Client: My target, a Roadblock/LC7 domain-containing protein from Nannocystis, presents a site that mixes greasy side chains, charged groups and strand backbone. How can one nanobody satisfy all three?

The target sequence: MTHERRQDRSENPWTAGDLYLRAVAQRTGLEHLTLATREGLYLSGTGDKELANRVAAVAPLYVEEPAALRAGLIEELTDGQPMQVWRVTVRNRPFYLIGFGALTDMSEEVQHAFDRIFARPAPRTSN

The starting nanobody: QVQLVESGGGVVQPGRSLRLSCAASGFTFSKNYMGWYRQAPGKQRELVASISSSGSYTNYADSVKGRFTISRDNSKNTMYLQMNSLKPEDTAVYYCATNVLRGGSYRLYWGQGTQVTVSS

Consultant: Initially, the binder's CDR3 lies along the target strand from Gln84 to Arg87, CDR2 meets target Glu75, and several binder side chains surround target Leu103. Numbering is sequential along each chain, not by antibody convention. All structures and outcomes here are computed predictions, and real binding may differ.

Client: Should swapping the binder's leucine 108 to lysine go into affinity maturation?

Consultant: No; predicted binding falls sharply. Leucine rests against target Leu103, Thr104 and Asp105, whereas the lysine variant cannot be placed reliably. A charge probably sits poorly beside that greasy target leucine.

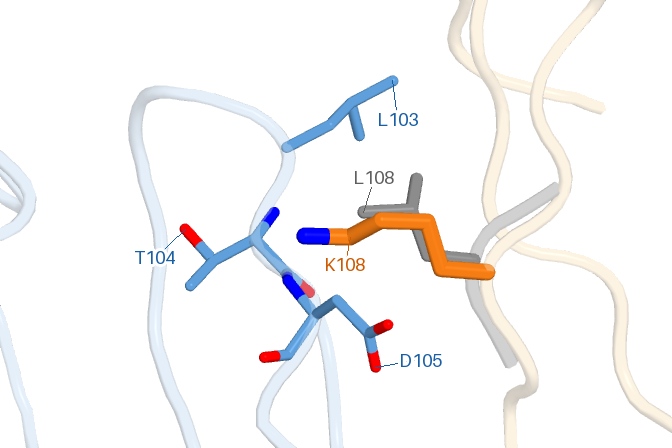
Leucine 108 (gray) to lysine (orange), overlaid on the earlier pose, with target Leu103, Thr104 and Asp105 (blue). These views use one predicted model apiece and draw its polar contacts as dashes; the text follows the consensus of the predictions, so the two can differ.

Client: Does the serine 105 to isoleucine variant bind more tightly?

Consultant: No; modelled binding is far weaker. Serine hydrogen-bonds to the backbone of target Arg87. Isoleucine has no hydroxyl for that, which may be why no convincing pose emerges.

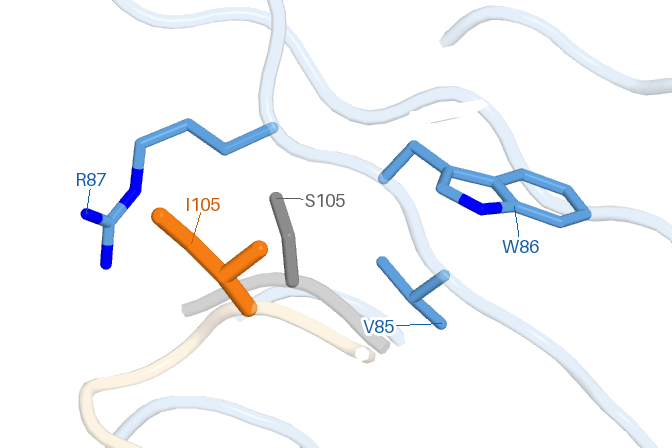
Serine 105 to isoleucine, overlaid on the earlier pose, with target Val85, Trp86 and Arg87.

Client: Does arginine 107 to histidine improve binding, or is it a liability?

Consultant: It improves predicted binding and is carried forward. Arginine has no stable contact, while histidine grazes target Asp105 and Ser107. Binder Gly104 gains a backbone hydrogen bond with target Arg87, and binder Tyr37 loses its bond to target Leu103, so the benefit may be indirect.

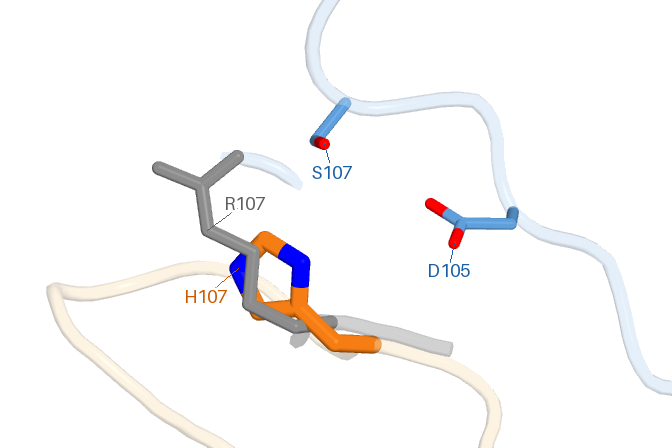
Arginine 107 to histidine, with target Asp105 and Ser107.

Client: On this new background, does leucine 108 to lysine push affinity up or down?

Consultant: Far down, in the prediction. Leucine's packing against target Leu103 and Asp105 again gives way to an uncertain placement.

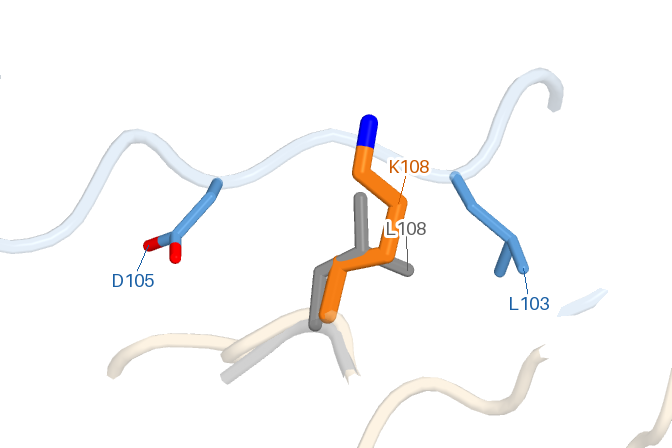
Leucine 108 to lysine, overlaid on the earlier pose, with target Leu103 and Asp105.

Client: Would ordering glycine 104 to glutamine give me a better binder?

Consultant: No, a worse one is expected. Glutamine keeps the backbone bond, adds another hydrogen bond to target Arg87 and touches target Val63, but binder Gly103 loses its bond to that arginine. The loop may need glycine's flexibility.

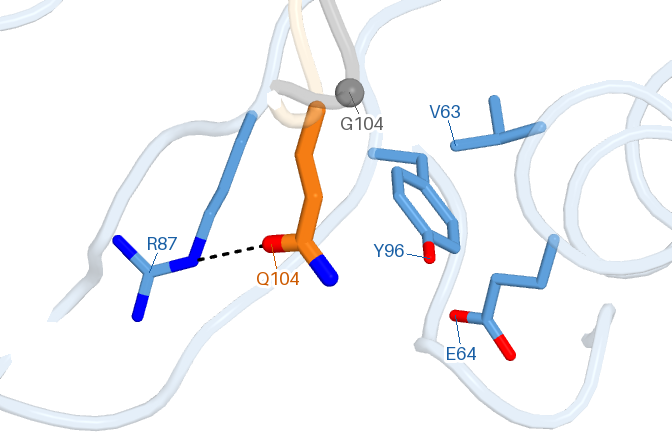
Glycine 104 to glutamine, with target Val63, Glu64, Arg87 and Tyr96.

Client: Is histidine 107 to glutamine worth including?

Consultant: No; it severely undermines predicted binding. Histidine only brushes target Asp105 and Ser107, yet glutamine leaves no dependable pose. Such light contacts don't explain the loss.

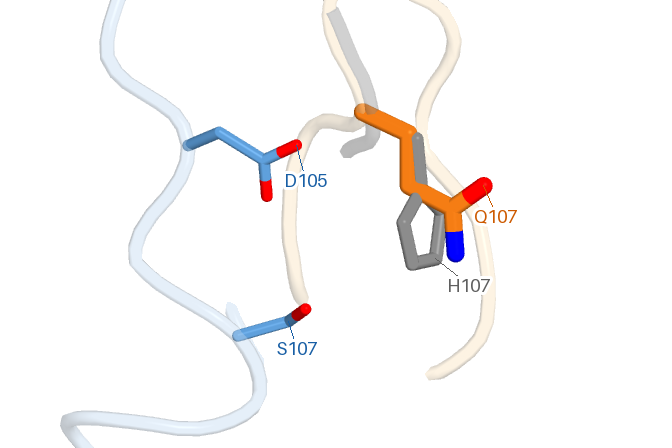
Histidine 107 to glutamine, overlaid on the earlier pose, with target Asp105 and Ser107.

Client: Does tyrosine 57 to phenylalanine bind more tightly than the best design so far?

Consultant: No; computed binding is weaker. Both rings lie against target Glu75, Asp79 and Gly80. The hydroxyl may suit this acidic surface, though no lost contact shows it.

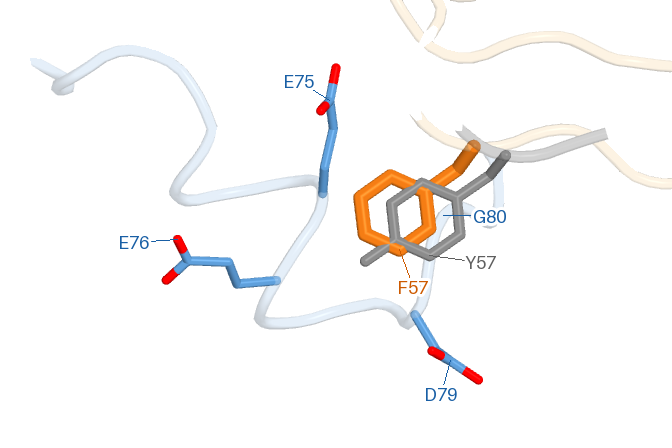
Tyrosine 57 to phenylalanine, with target Glu75, Glu76, Asp79 and Gly80.

Client: Is leucine 101 to valine a help or a liability?

Consultant: A major predicted liability. Leucine reaches target Val63, while the variant finds no trustworthy pose. Valine is perhaps too short for that hydrophobic contact.

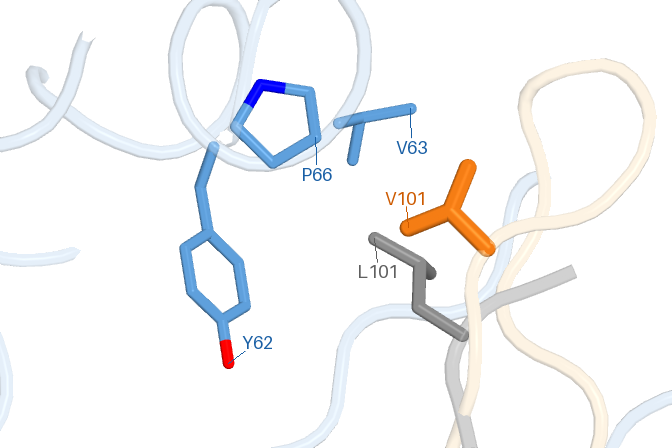
Leucine 101 to valine, with target Tyr62, Val63 and Pro66.

Client: Which way does serine 53 to tyrosine move affinity?

Consultant: Probably down, as modelled. The backbone bond to target Glu75 survives, but ring packing replaces serine's side-chain hydrogen bond, plausibly a poor trade beside a carboxylate.

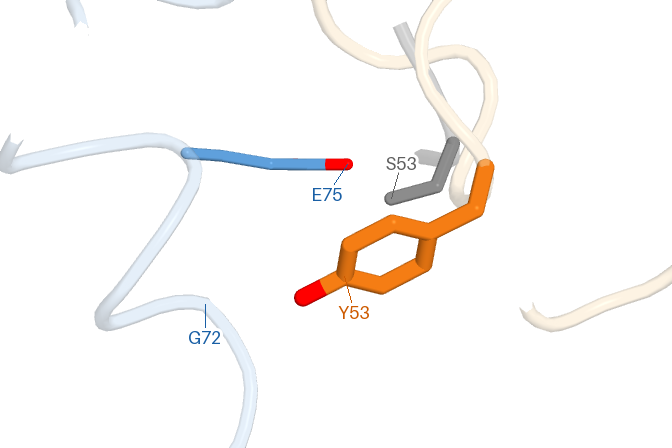
Serine 53 to tyrosine, with target Gly72 and Glu75.

Client: Would serine 105 to glutamine give me a better binder?

Consultant: No, a worse one is predicted. Serine touches target Trp86 and bonds to the target's Arg87 backbone; glutamine holds no lasting contact, and the binder sits differently. Since isoleucine also fares badly, both small size and the hydroxyl may matter.

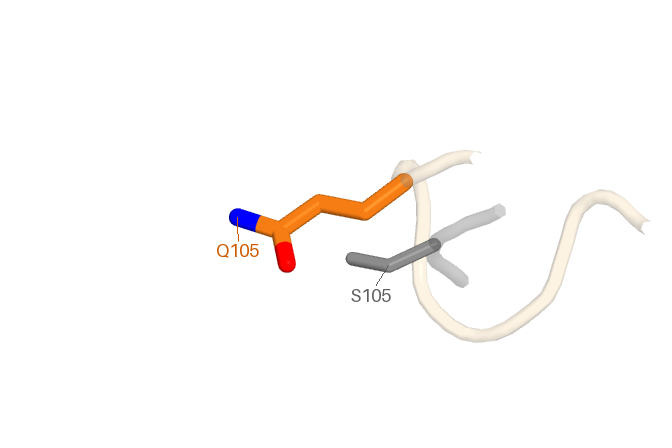
Serine 105 to glutamine, with the old binder overlaid on the new pose.

Client: Should tyrosine 106 to histidine go in?

Consultant: Yes; it greatly boosts predicted binding and joins His107 in the best design so far. Histidine keeps the hydrogen bond to target Tyr62, the packing against target Tyr62, Gln84 and Val85, and the backbone pairing with that valine. It adds a bond to the target's Val85 backbone, and its own backbone bonds to target Trp86. Binder Leu101 also gains contact with target Tyr62. A smaller ring with two nitrogens seems better matched to this strand's polar groups.

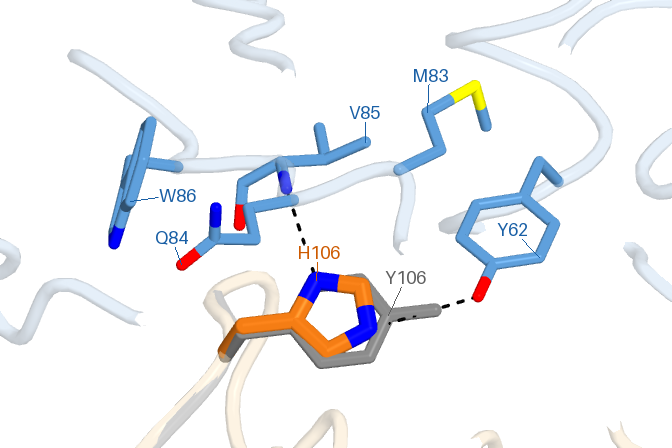
Tyrosine 106 to histidine, with target Tyr62, Gln84, Val85 and Trp86.

Client: Does leucine 108 to histidine tighten binding?

Consultant: No; modelled binding weakens. Both touch target Leu103 and Asp105, but a polar ring is presumably a poorer partner for the target's leucine.

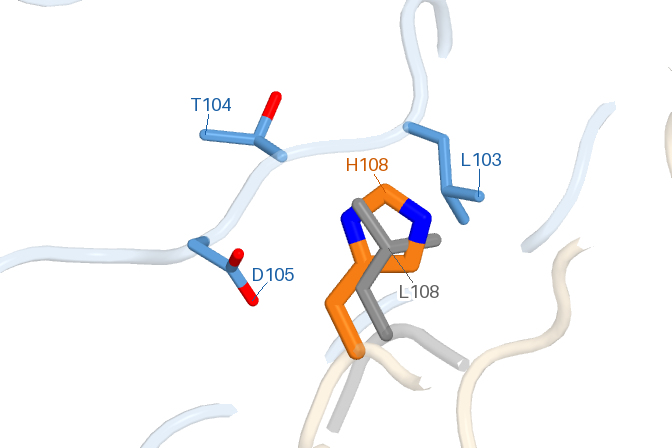
Leucine 108 to histidine, with target Leu103, Thr104 and Asp105.

Client: Does leucine 108 to isoleucine help or hurt?

Consultant: Neither; this round is predicted to be neutral, so leucine stays. Isoleucine keeps leucine's contacts and adds target Thr104, perhaps offsetting losses elsewhere: binder Asn99 and Gly103 lose bonds to target Gln84 and Arg87, and binder Leu101 leaves target Tyr62.

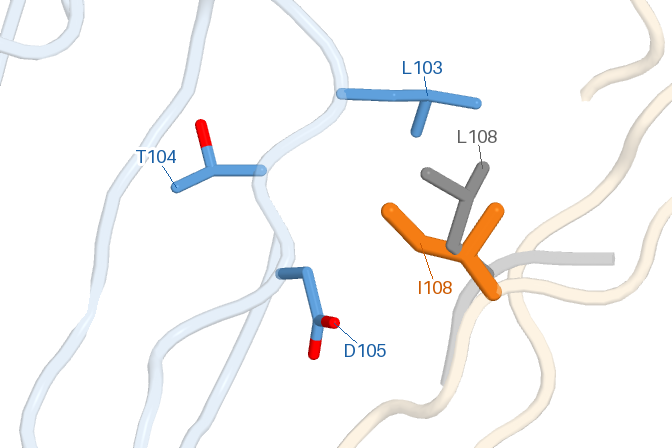
Leucine 108 to isoleucine, with target Leu103, Thr104 and Asp105.

Client: Does leucine 108 to tyrosine send affinity up or down?

Consultant: Down, by prediction. Tyrosine still meets target Leu103 and Asp105, but binder Leu101 loses target Tyr62. The bulky ring may nudge the loop.

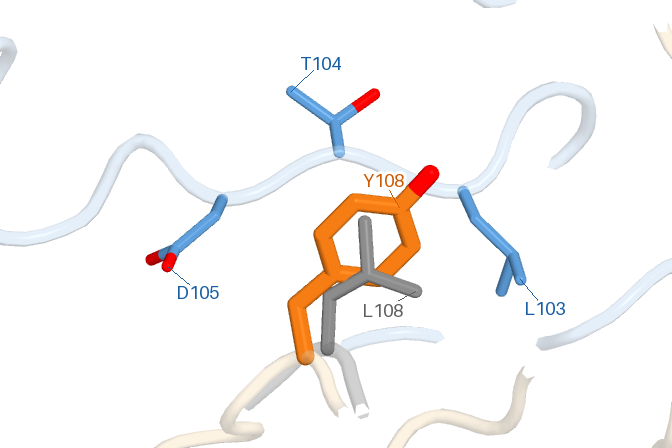
Leucine 108 to tyrosine, with target Leu103, Thr104 and Asp105.

Client: Would ordering serine 52 to asparagine get me something better?

Consultant: No, an equivalent binder is expected, so serine stays. Asparagine bonds to the target's Gly80 backbone instead of Glu75. Binder Ser53, Ser54 and Tyr57 also lose contacts with that glutamate, while binder Ser56 bonds to it and binder His107 to target Ser107. The changes apparently cancel.

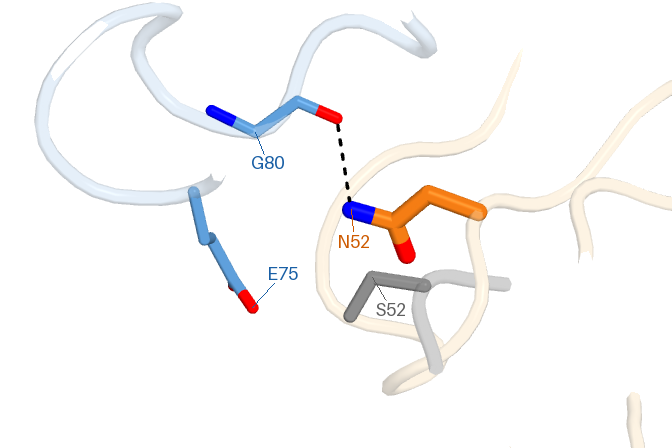
Serine 52 to asparagine, with target Glu75 and Gly80.

Client: Does glycine 103 to aspartate belong in affinity maturation?

Consultant: It's optional; predicted binding is essentially unaffected, and glycine remains. The backbone bond to target Arg87 persists and binder His107 bonds to target Ser107, but no salt bridge to the arginine appears.

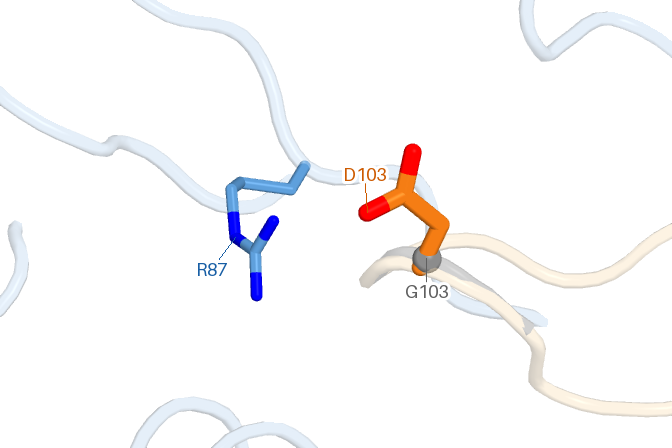
Glycine 103 to aspartate, with target Arg87.

Client: Does the tyrosine 33 to leucine variant hold on more tightly?

Consultant: No; computed binding is weaker. Tyrosine spans target Pro82 and Leu103, whereas leucine reaches only the proline, suggesting that the ring's breadth matters.

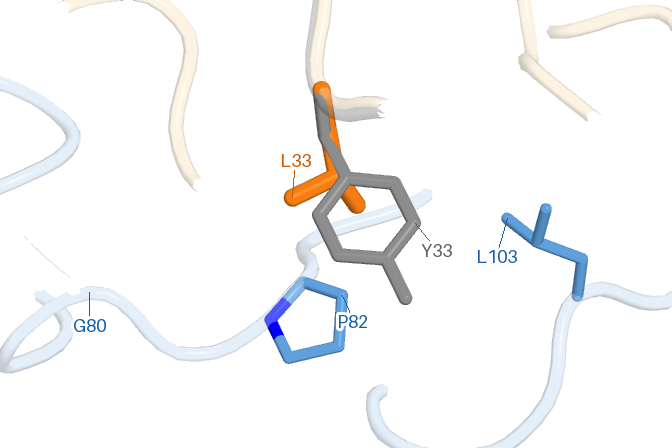
Tyrosine 33 to leucine, with target Gly80, Pro82 and Leu103.

Client: Is leucine 108 to methionine an improvement or a liability?

Consultant: A predicted liability. Methionine keeps target Leu103 and Asp105 and adds Thr104, so the contacts alone don't explain it. Its flexible chain may cost more to hold still than branched leucine or isoleucine.

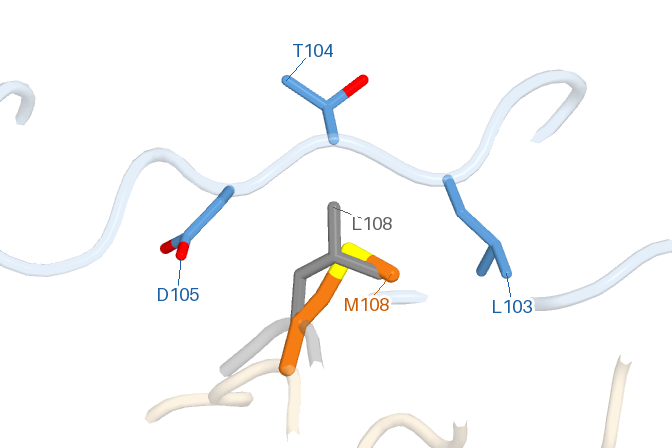
Leucine 108 to methionine, with target Leu103, Thr104 and Asp105.

Client: Which design comes out best overall?

Consultant: The one with two swaps, arginine 107 to histidine and tyrosine 106 to histidine. It is predicted to bind far better than the start, with moderate confidence in the interface.

Its sequence: QVQLVESGGGVVQPGRSLRLSCAASGFTFSKNYMGWYRQAPGKQRELVASISSSGSYTNYADSVKGRFTISRDNSKNTMYLQMNSLKPEDTAVYYCATNVLRGGSHHLYWGQGTQVTVSS

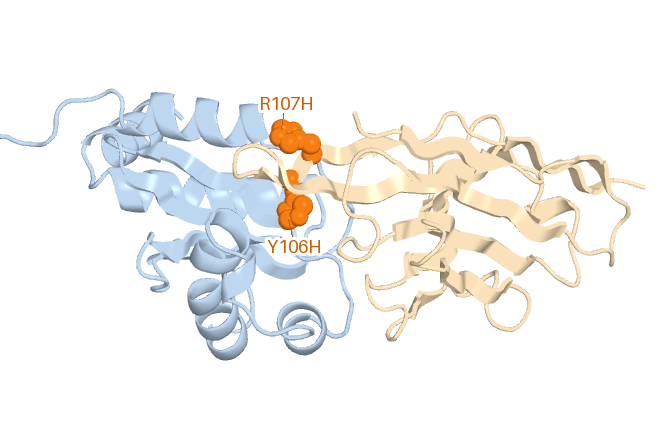
The final complex, with the target pale blue, the binder pale orange, and binder His106 and His107 as orange spheres.

Client: So what does this target want from a binder?

Consultant: The predictions favor a CDR3 that hydrogen-bonds along the target strand from Gln84 to Arg87, using the binder's flexible Gly104, small polar Ser105 and compact His106, with His107 helping for less obvious reasons. They favor hydrophobic support on either side: binder Leu101 against target Tyr62 and Val63, and the binder's aromatic Tyr33 plus leucine or isoleucine at 108 around target Leu103. Near target Glu75, they favor hydroxyls, from the CDR2 serines and binder Tyr57, though asparagine is tolerated at 52.

In the binder, they argue most strongly against lysine at 108, isoleucine at 105, glutamine at 107 and valine at 101. They also disfavor rings or methionine at 108 and glutamine at 104 or 105, even where the swap adds contacts.